# An antibody Fv against a grapevine Pol polyprotein

The surface covered by the binder combined a helical face, an acidic patch and a neighboring loop. It belonged to the retrovirus-related Pol polyprotein from transposon TNT 1-94 of Vitis rotundifolia, of which the sequence below may be a single domain. All structures and binding effects described here came from computation rather than measurement.

Target: MVGSKILFEIWQKLEKLFTSQCKAHIMQHKMQLQTMKKGGANMVEYLLKMKGIIDALASTGHIVSEDDQILHVLTGLSVEYDALVVSITSRSVSLKFEDVVALLMALETRLEQHHHTLVETNPLDINITTS

Starting antibody Fv: VH: QVQLQQSGADLVRPGASVKLSCTASGFTLTNSFMHWVKQRPEQGLEWIGRIWPKKGVAKYAPKFQDKATLTADTSSNTAYLQLSSLTSEDTAVYYCGRSSSFGSWGQGTTLTVSS VL: DIVMTQSQKLMSTSVGDRVSITCKASQIVSDELAWYQQKPGQSPKPLIYLASNRFTGVPDRFTGSGSGTDFTLTINNVQSDDLADYFCLQHYYLPHTFGAGTKLELK

Modelled complex:
């Protein structure tokens, strides 16, 4: 009976340690999801990072609803995406995550074309726009 | 554990306004649409509207456009439903819900409008 | 507004039976259909999201099916704890709309 009690106590300690480490990782992913910005990353890098965090949460039973996934992505975008963000969130008909990705990728392509146009037409002015 | 804790039952007079609260725990009330629903025995469940707490942007069902005002305070993790110009038709149980699929519901707030 | 019709308001069943509750949308709502269980004096409990996915903790005997306009909640091996009101929600189009509910009771 003593050996059974010791083995049970060891098992209980292992369960607590493992649970604490898993809980810390879950909290870290939730914090990342709340605070992550696209910043200087391109849209593909940003979306893959977001997808990775969402999938990691899902693998531990913490499902992020599709609405919430979309809002997390939109929240991390800079001001040049505001018109699209308003368009997506004001619709009377819901959008799937894949549809939002497609719209974001299309807009990034358009924004990159405008950036290339500005750089090619005013190469000396690249630093001037930062005043 | 995700929970939505709503304010307690309220008894108010016709013509007054009331502000019902829904406080979230287990998630941050910024990037989930928060929904409000009215339930009466004879009328069933009626969607009032939703708010995106981070941006403070709300959308309403047409019949509630002039009755309800949705707000949120992300610092207190609380969403609010304000009902104005109360009448007996506003007597109901009011629920808050998280996201469009309502994966989480508040416990409900009973509002009674009586003279 | 999209009208969600649950044609049977009341269904009588026995423990162990298989029950199917239907919900019909007046327009296509894709798979954006959810099912809830509600007992007197309680808030609704989530059962099914996106037509066929069980919420966490929902027993396997609850299954959702359908897409577009015709949706079904099936309860296999009905238990006494399953006696409640059941209703659907479409969240494809604003305003979101609920079915009027189907009450499940013992014979």
């Amino acid at each position: 009976m003593v050996g059974s009690k010791i083995l049970f106590e060891i098992w209980q300690k292992l369960e607590k340690l493992f649970t604490s480490q898993c809980k810390a990782h879950i909290m870290q992913h939730k914090m990342q999801l709340q605070t992550m910005k696209k910043g200087g990353a391109n849209m593909v890098e940003y979306l893959l990072k977001m997808k990775g965090i969402i999938d990691a949460l899902a693998s531990t039973g913490h499902i992020v609803s599709e609405d919430d996934q979309i809002l997390h992505v939109l929240t991390g975008l800079s001001v040049e995406y505001d018109a699209l963000v308003v368009s997506i969130t004001s619709r009377s008909v819901s959008l799937k995550f894949e549809d939002v990705v497609a719209l974001l990728m299309a807009l990034e392509t358009r924004l990159e074309q405008h950036h290339h146009t500005l750089v090619e037409t005013n190469p000396l002015d690249i630093n001037i726009t930062t005043s | 554990q995700v929970q939505l804790q709503q304010s307690g039952a309220d008894l108010v007079r016709p013509g007054a306004s009331v502000k019902l609260s829904c406080t979230a725990s287990g998630f941050t009330l910024t990037n989930s649409f928060m929904h409000w629903v009215k339930q009466r025995p004879e009328q069933g469940l009626e969607w009032i509207g939703r708010i995106w707490p981070k941006k403070g942007v709300a959308k309403y069902a047409p019949k509630f456009q002039d009755k309800a005002t949705l707000t949120a305070d992300t610092s207190s993790n609380t969403a609010y439903l304000q009902l104005s110009s109360l009448t007996s038709e506003d007597t109901a149980v009011y629920y808050c819900g998280r996201s469009s699929s309502f994966g989480s519901w508040g416990q409900g707030t009973t509002l009674t409008v009586s003279s | 507004d999209i009208v969600m019709t649950q044609s049977q308001k009341l269904m009588s069943t026995s423990v162990g039976d298989r029950v199917s509750i239907t919900c019909k949308a007046s327009q296509i709502v894709s798979d954006e259909l959810a099912w809830y269980q509600q007992k007197p004096g309680q808030s609704p409990k989530p059962l099914i999201y996106l037509a066929s996915n069980r919420f966490t903790g929902v027993p396997d005997r609850f299954t959702g099916s359908g897409s577009g306009t015709d949706f079904t909640l099936t309860i296999n091996n009905v238990q006494s704890d399953d006696l409640a009101d059941y209703f659907c929600l479409q969240h494809y189009y604003l305003p979101h709309t609920f079915g009027a509910g189907t009450k499940l009771e013992l014979k």

Heavy- and light-chain residues carry the prefixes H: and L:, and target residues carry none. Numbering runs sequentially along each chain and follows no antibody convention.

At the start, the heavy chain lay across L71, H72, T75, V85 and T89 on the helices and reached the acidic D67 and D68. The light chain followed the loop from S92 to K96. Each mutant was compared with the parent sequence, meaning the best design up to that point.

## The acidic patch and the target loop

The first mutant combined H:R98Q and L:L50Q. H:R98, in CDR-H3, had formed a salt bridge with D68, while L:L50, in CDR-L2, had only grazed E66 and K96. In silico, the pair left affinity about the same, and the parent sequence was retained. H:Q98 hydrogen-bonded to D68 and L:Q50 to E66, while L:E32 lost its hydrogen bond to S94. A neutral polar partner may have sufficed for D68, or gains and losses may have canceled.

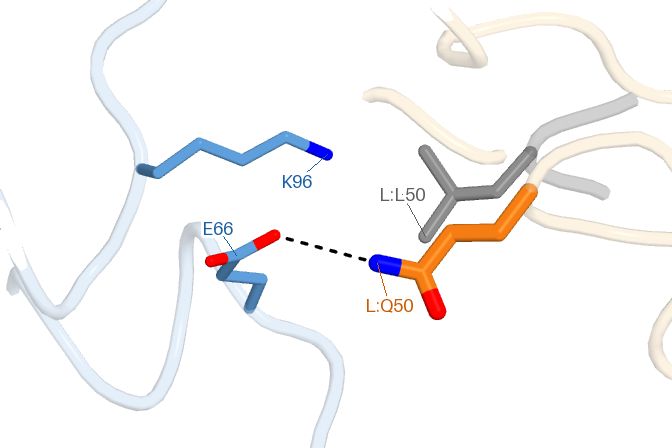
L:L50Q is shown with E66 and K96, with the old side chain in gray, the new one in orange and target residues in blue. Only one of the repeated predictions is pictured each time, with dashes for its possible hydrogen bonds; a bond that most other predictions lack is treated as absent in the text.

Next came L:Y92T in CDR-L3, where the tyrosine had packed against V93 and shared a backbone hydrogen bond with S94. This mutant was predicted to bind far worse and was discarded. It could not be placed on the target with confidence, so its contacts were unknown. Threonine can make the same backbone bond, which suggested that the large ring mattered, perhaps by covering V93 and holding the two loops in register.

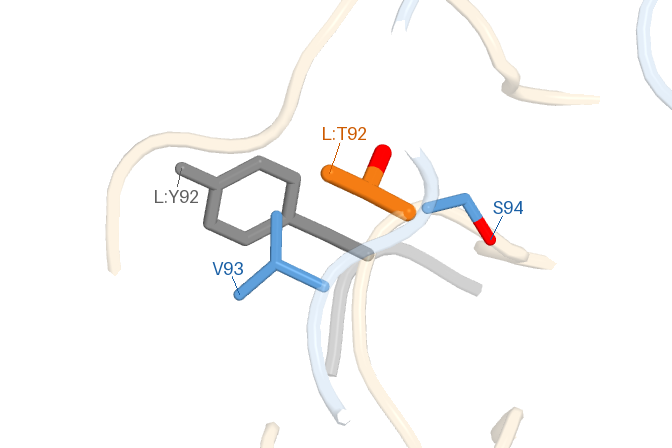
L:Y92T is shown with V93 and S94.

## The helical face and the loop-binding residues

H:N31F replaced a CDR-H1 asparagine that had rested on L71, H72 and T75 and hydrogen-bonded to the last two. Predicted binding moved upward, and the mutant became the parent sequence. H:F31 packed against Q34, H72 and T75. In addition, H:F33 reached T89, and H:K54 no longer sat close to the like-charged K37. A broad ring probably suited this patch better than a small amide, whose hydrogen bonds can be worth little when water competes for the same partners.

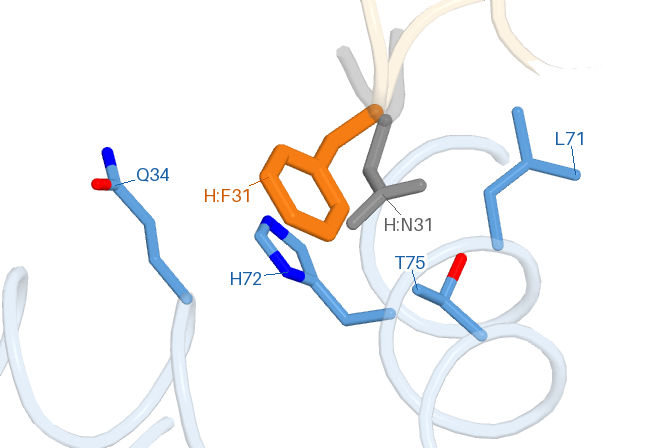
H:N31F is shown with Q34, L71, H72 and T75.

The following mutant carried H:K59N and L:Y93T. H:K59, in CDR-H2, had lain against S90 and hydrogen-bonded to its backbone, and L:Y93, in CDR-L3, had packed on V93. Per the model, these edits probably impaired recognition, and neither was kept. H:N59 merely brushed T89, and H:F33 lost contact with D67. L:T93 still touched V93 and added a hydrogen bond to the S92 backbone. The shorter reach of asparagine or the missing tyrosine ring could each have explained the decline.

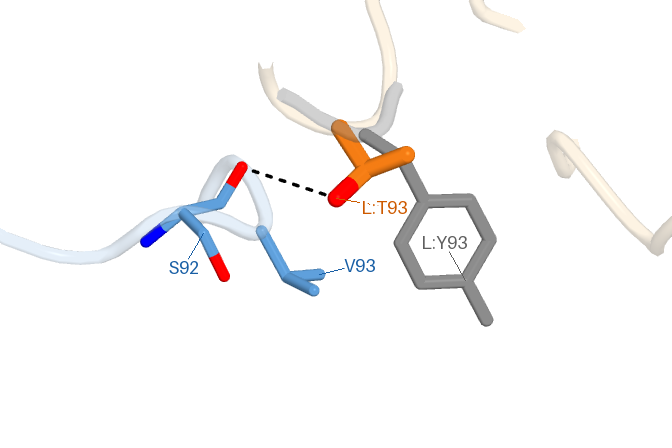
L:Y93T is shown with S92 and V93.

L:L50M was then combined with L:Y92T. The leucine had made only glancing contact with K96, while the tyrosine had retained its hold on V93 and S94. The binder with both edits was expected to bind far less tightly than the parent sequence and was set aside. Again, no reliable binding arrangement emerged. Because L:Y92T had done the same alone, it was the likely cause, and little could be learned about methionine.

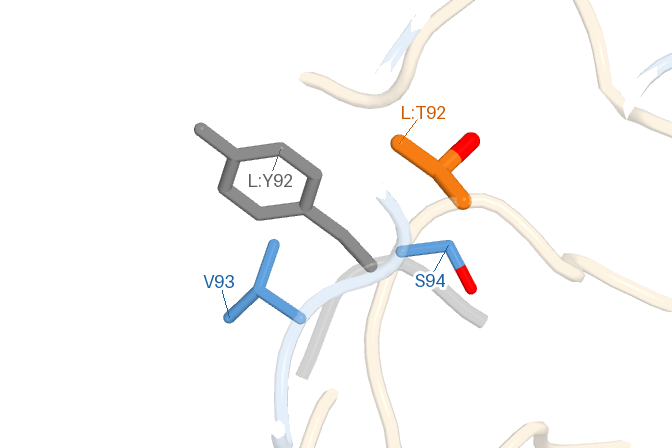
L:Y92T is shown with V93 and S94.

## The heavy-chain rim and the surroundings of D67 and K96

H:T28N and H:S101D altered two peripheral positions. H:T28, in CDR-H1, had only skimmed Q34, and H:S101, in CDR-H3, had made no consistent contact. Introduced together, the edits were a predicted improvement for binding, and both entered the parent sequence. H:N28 remained at the fringe of Q34, and H:D101 just reached S65. These faint contacts did not explain the gain, which could not be assigned to either edit.

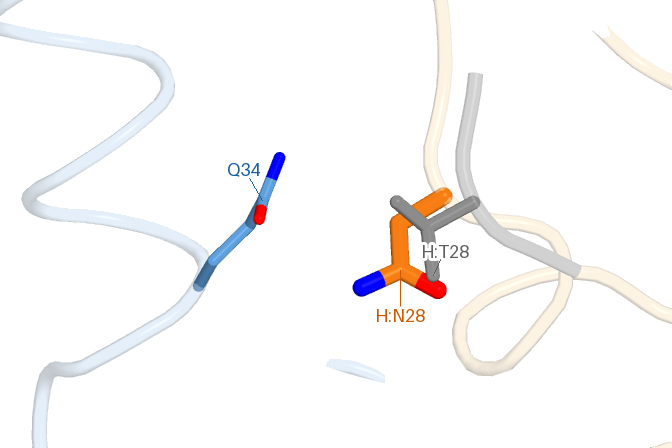
H:T28N is shown with Q34.

The next mutant paired H:S100N with L:E32Y. H:S100, in CDR-H3, had hydrogen-bonded to D67 through both backbone and side chain. L:E32, in CDR-L1, had formed a hydrogen bond to S94 and a salt bridge with K96, but lay near the like-charged E66. In silico, the edits raised affinity, and both were carried forward.

H:N100 kept the backbone bond and packed against D67. L:Y32 lay on S94 and K96 and hydrogen-bonded to the backbone of L95 and K96. Nearby, L:H91 gained a backbone hydrogen bond to S94, and L:Y93 packed on S92. A closer fit to the loop and relief of repulsion from E66 plausibly outweighed the lost salt bridge, although H:N100 may also have contributed.

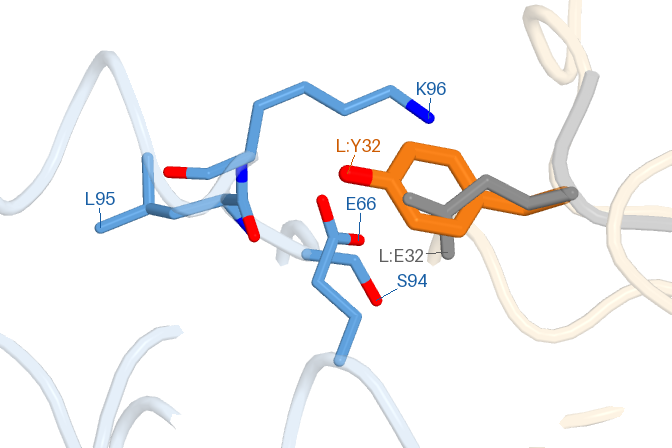
L:E32Y is shown with E66, S94, L95 and K96.

## CDR-H1 and its partners

H:F33L was tested with L:D31E. H:F33, in CDR-H1, had spanned D67, L71 and T89, and L:D31, in CDR-L1, had formed a salt bridge with K96. The mutant was predicted to bind worse and was not adopted. H:L33 reached only L71, and L:E31 made no lasting contact. The packing of L:Y32 on K96 and of L:Y93 on S92 also disappeared, although H:R50 gained a hydrogen bond to the R91 backbone. Leucine probably covered too little of the helical face, but the longer acid may have disturbed the light-chain contacts as well.

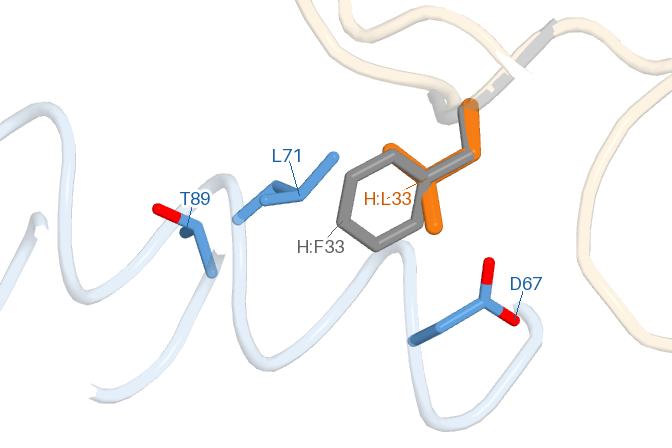
H:F33L is shown with D67, L71 and T89.

Another mutant combined H:F31Y and H:N100K. The phenylalanine had covered Q34, H72 and T75, while the asparagine had held D67 through packing and a backbone hydrogen bond. Computed binding moved downward, so the parent sequence stood. H:Y31 preserved the ring's contacts and added a hydrogen bond to the Q34 backbone. H:K100 formed a salt bridge with D67 and a hydrogen bond to S94, but lost the backbone bond to D67. That loss, or the cost of stripping water from the new polar groups, may have exceeded the value of the added bonds.

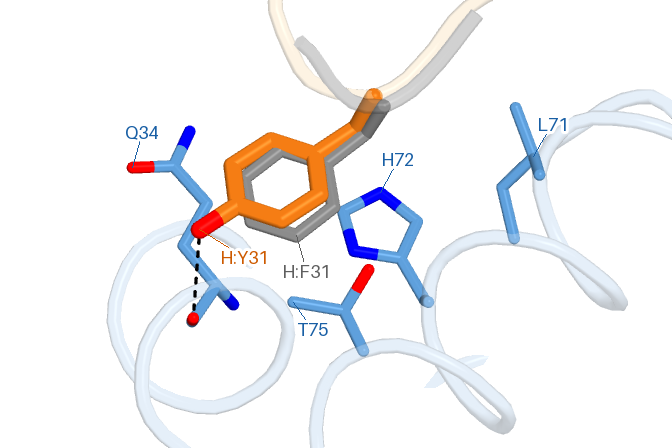
H:F31Y is shown with Q34, L71, H72 and T75.

H:G26E placed an acid at the start of CDR-H1, where glycine had lightly touched K30. Per the model, recognition probably remained intact, and the parent sequence was unchanged. H:E26 made no stable contact, though H:K59 packed on S90. The glutamate presumably stayed in solvent instead of pairing with K30.

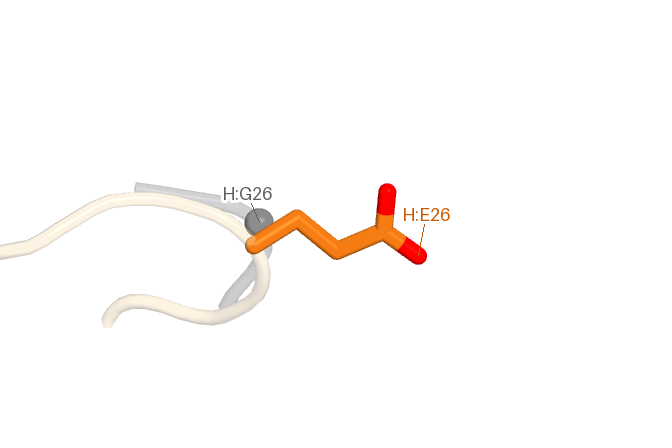
H:G26E is shown with no target residue close enough to be drawn.

H:F33V was then paired with L:L94V. H:F33 had bridged D67, L71 and T89, while L:L94, in CDR-L3, had packed on S92 and bonded to it backbone to backbone. This binder was expected to bind far more weakly than the parent sequence and was dropped. L:V94 preserved the leucine's contacts, but H:V33 touched only L71. Gains elsewhere, including H:R50 with R91 and H:K59 with S92, did not compensate. As with H:F33L, a smaller side chain had let go of D67 and T89, making the lost ring the likelier cause, though neither edit was tested alone.

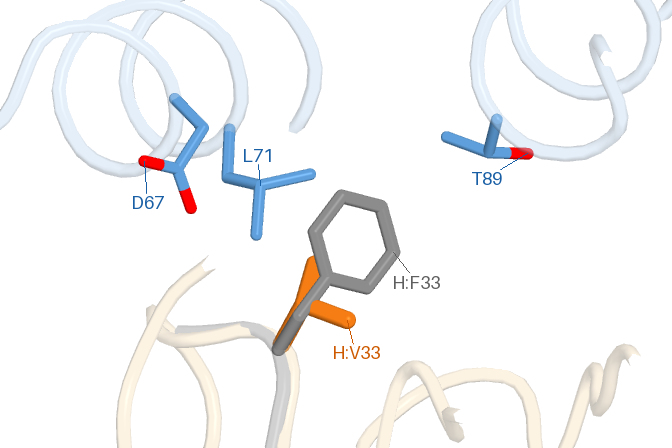
H:F33V is shown with D67, L71 and T89.

H:F31Y appeared again, now with H:R98F. The old residues had supplied the ring over Q34, H72 and T75 and the salt bridge to D68, respectively. Together, the edits were a large predicted setback for binding, and neither was retained. H:Y31 again added a hydrogen bond to the Q34 backbone, while H:F98 scarcely reached D68. H:F33 lost contact with D67, and H:N100 exchanged its backbone bond to D67 for a side-chain one. Unlike arginine or glutamine, phenylalanine could not hydrogen-bond to D68, which probably hurt. H:F31Y may have shared the blame, since both mutants containing it fell behind.

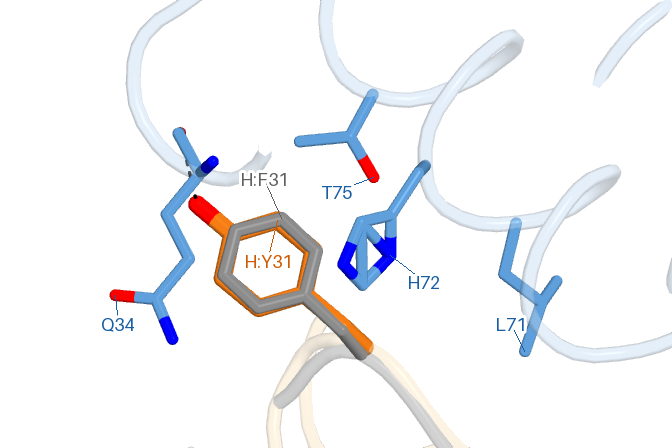
H:F31Y is shown with Q34, L71, H72 and T75.

## The light-chain rim

L:T56L changed a CDR-L2 threonine that had grazed G61 and I63. In silico, affinity was essentially unaltered, and the edit was not taken up. L:L56 had no persistent target contact, while H:K59 packed on S90. The position probably lay too far out for a larger hydrophobic group to help.

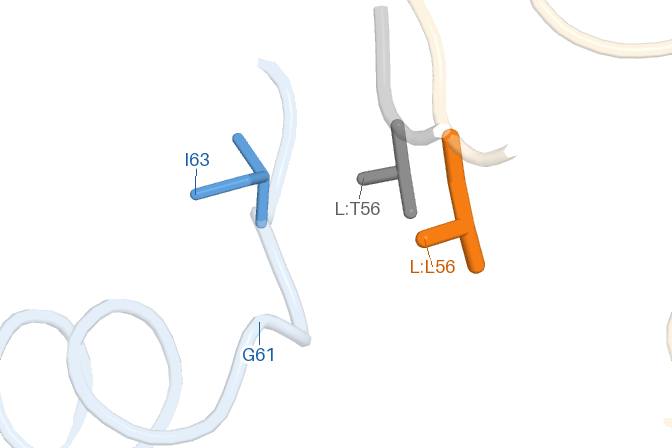
L:T56L is shown with G61 and I63.

L:D31T replaced the aspartate that had paired with K96. The mutant was predicted to bind about as well as the parent sequence, which remained in place. L:T31 only brushed K96, and H:K59 again packed on S90. The salt bridge thus appeared dispensable, perhaps because it was exposed to water. This also pointed toward H:F33L as the costlier partner of L:D31E.

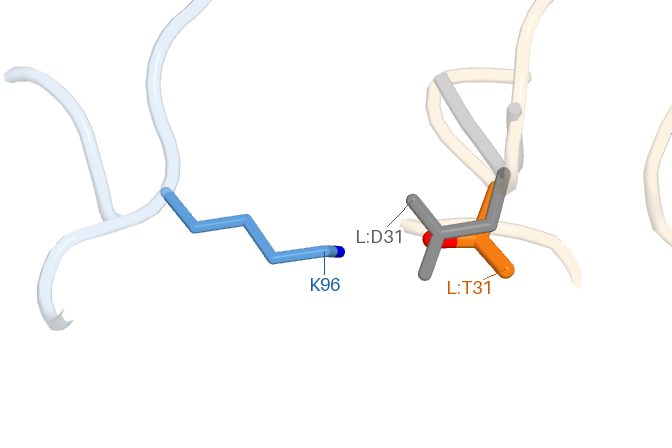
L:D31T is shown with K96.

## The complete interface

The best design carried H:T28N, H:N31F, H:S100N, H:S101D and L:E32Y. It was predicted to bind far better than the starting Fv, with a confidently modeled interface.

Final antibody Fv: VH: QVQLQQSGADLVRPGASVKLSCTASGFNLTFSFMHWVKQRPEQGLEWIGRIWPKKGVAKYAPKFQDKATLTADTSSNTAYLQLSSLTSEDTAVYYCGRSNDFGSWGQGTTLTVSS VL: DIVMTQSQKLMSTSVGDRVSITCKASQIVSDYLAWYQQKPGQSPKPLIYLASNRFTGVPDRFTGSGSGTDFTLTINNVQSDDLADYFCLQHYYLPHTFGAGTKLELK

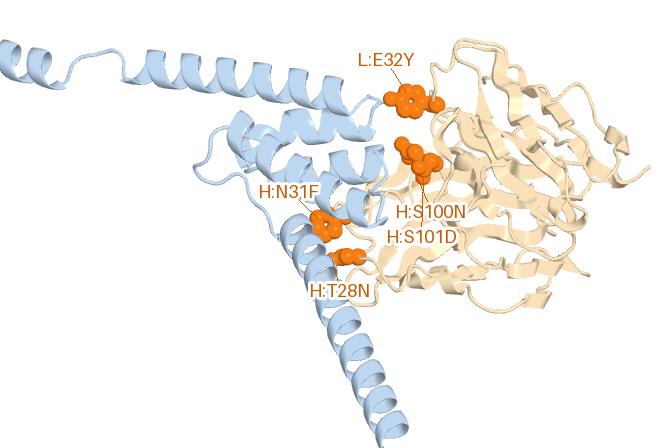
The whole final complex is shown with the target in pale blue, the binder in pale orange and the side chains that differ from the start as orange spheres.

On the helical face, the predictions favored aromatic coverage: H:F31 over Q34, H72 and T75, and H:F33 across D67, L71 and T89. H:W52 packed on L71, V85 and T89 but was never varied. Along the target loop, they favored L:Y92 against V93 and, as part of a paired edit, L:Y32 against S94 and K96, supported by backbone hydrogen bonds from CDR-L3.

The acidic patch appeared to need hydrogen-bond donors, with arginine or possibly glutamine at H:98 for D68, and the backbone of H:N100 for D67. Charge alone was a poor guide, since the K96 salt bridge could be spared and the final design held H:D101 near D67. Single edits at H:26, L:31 and L:56 made little difference. The predictions argued most clearly against threonine at L:92 and, from paired edits, against smaller aliphatic residues at H:33, phenylalanine at H:98, and the combinations H:K59N with L:Y93T and H:F31Y with H:N100K.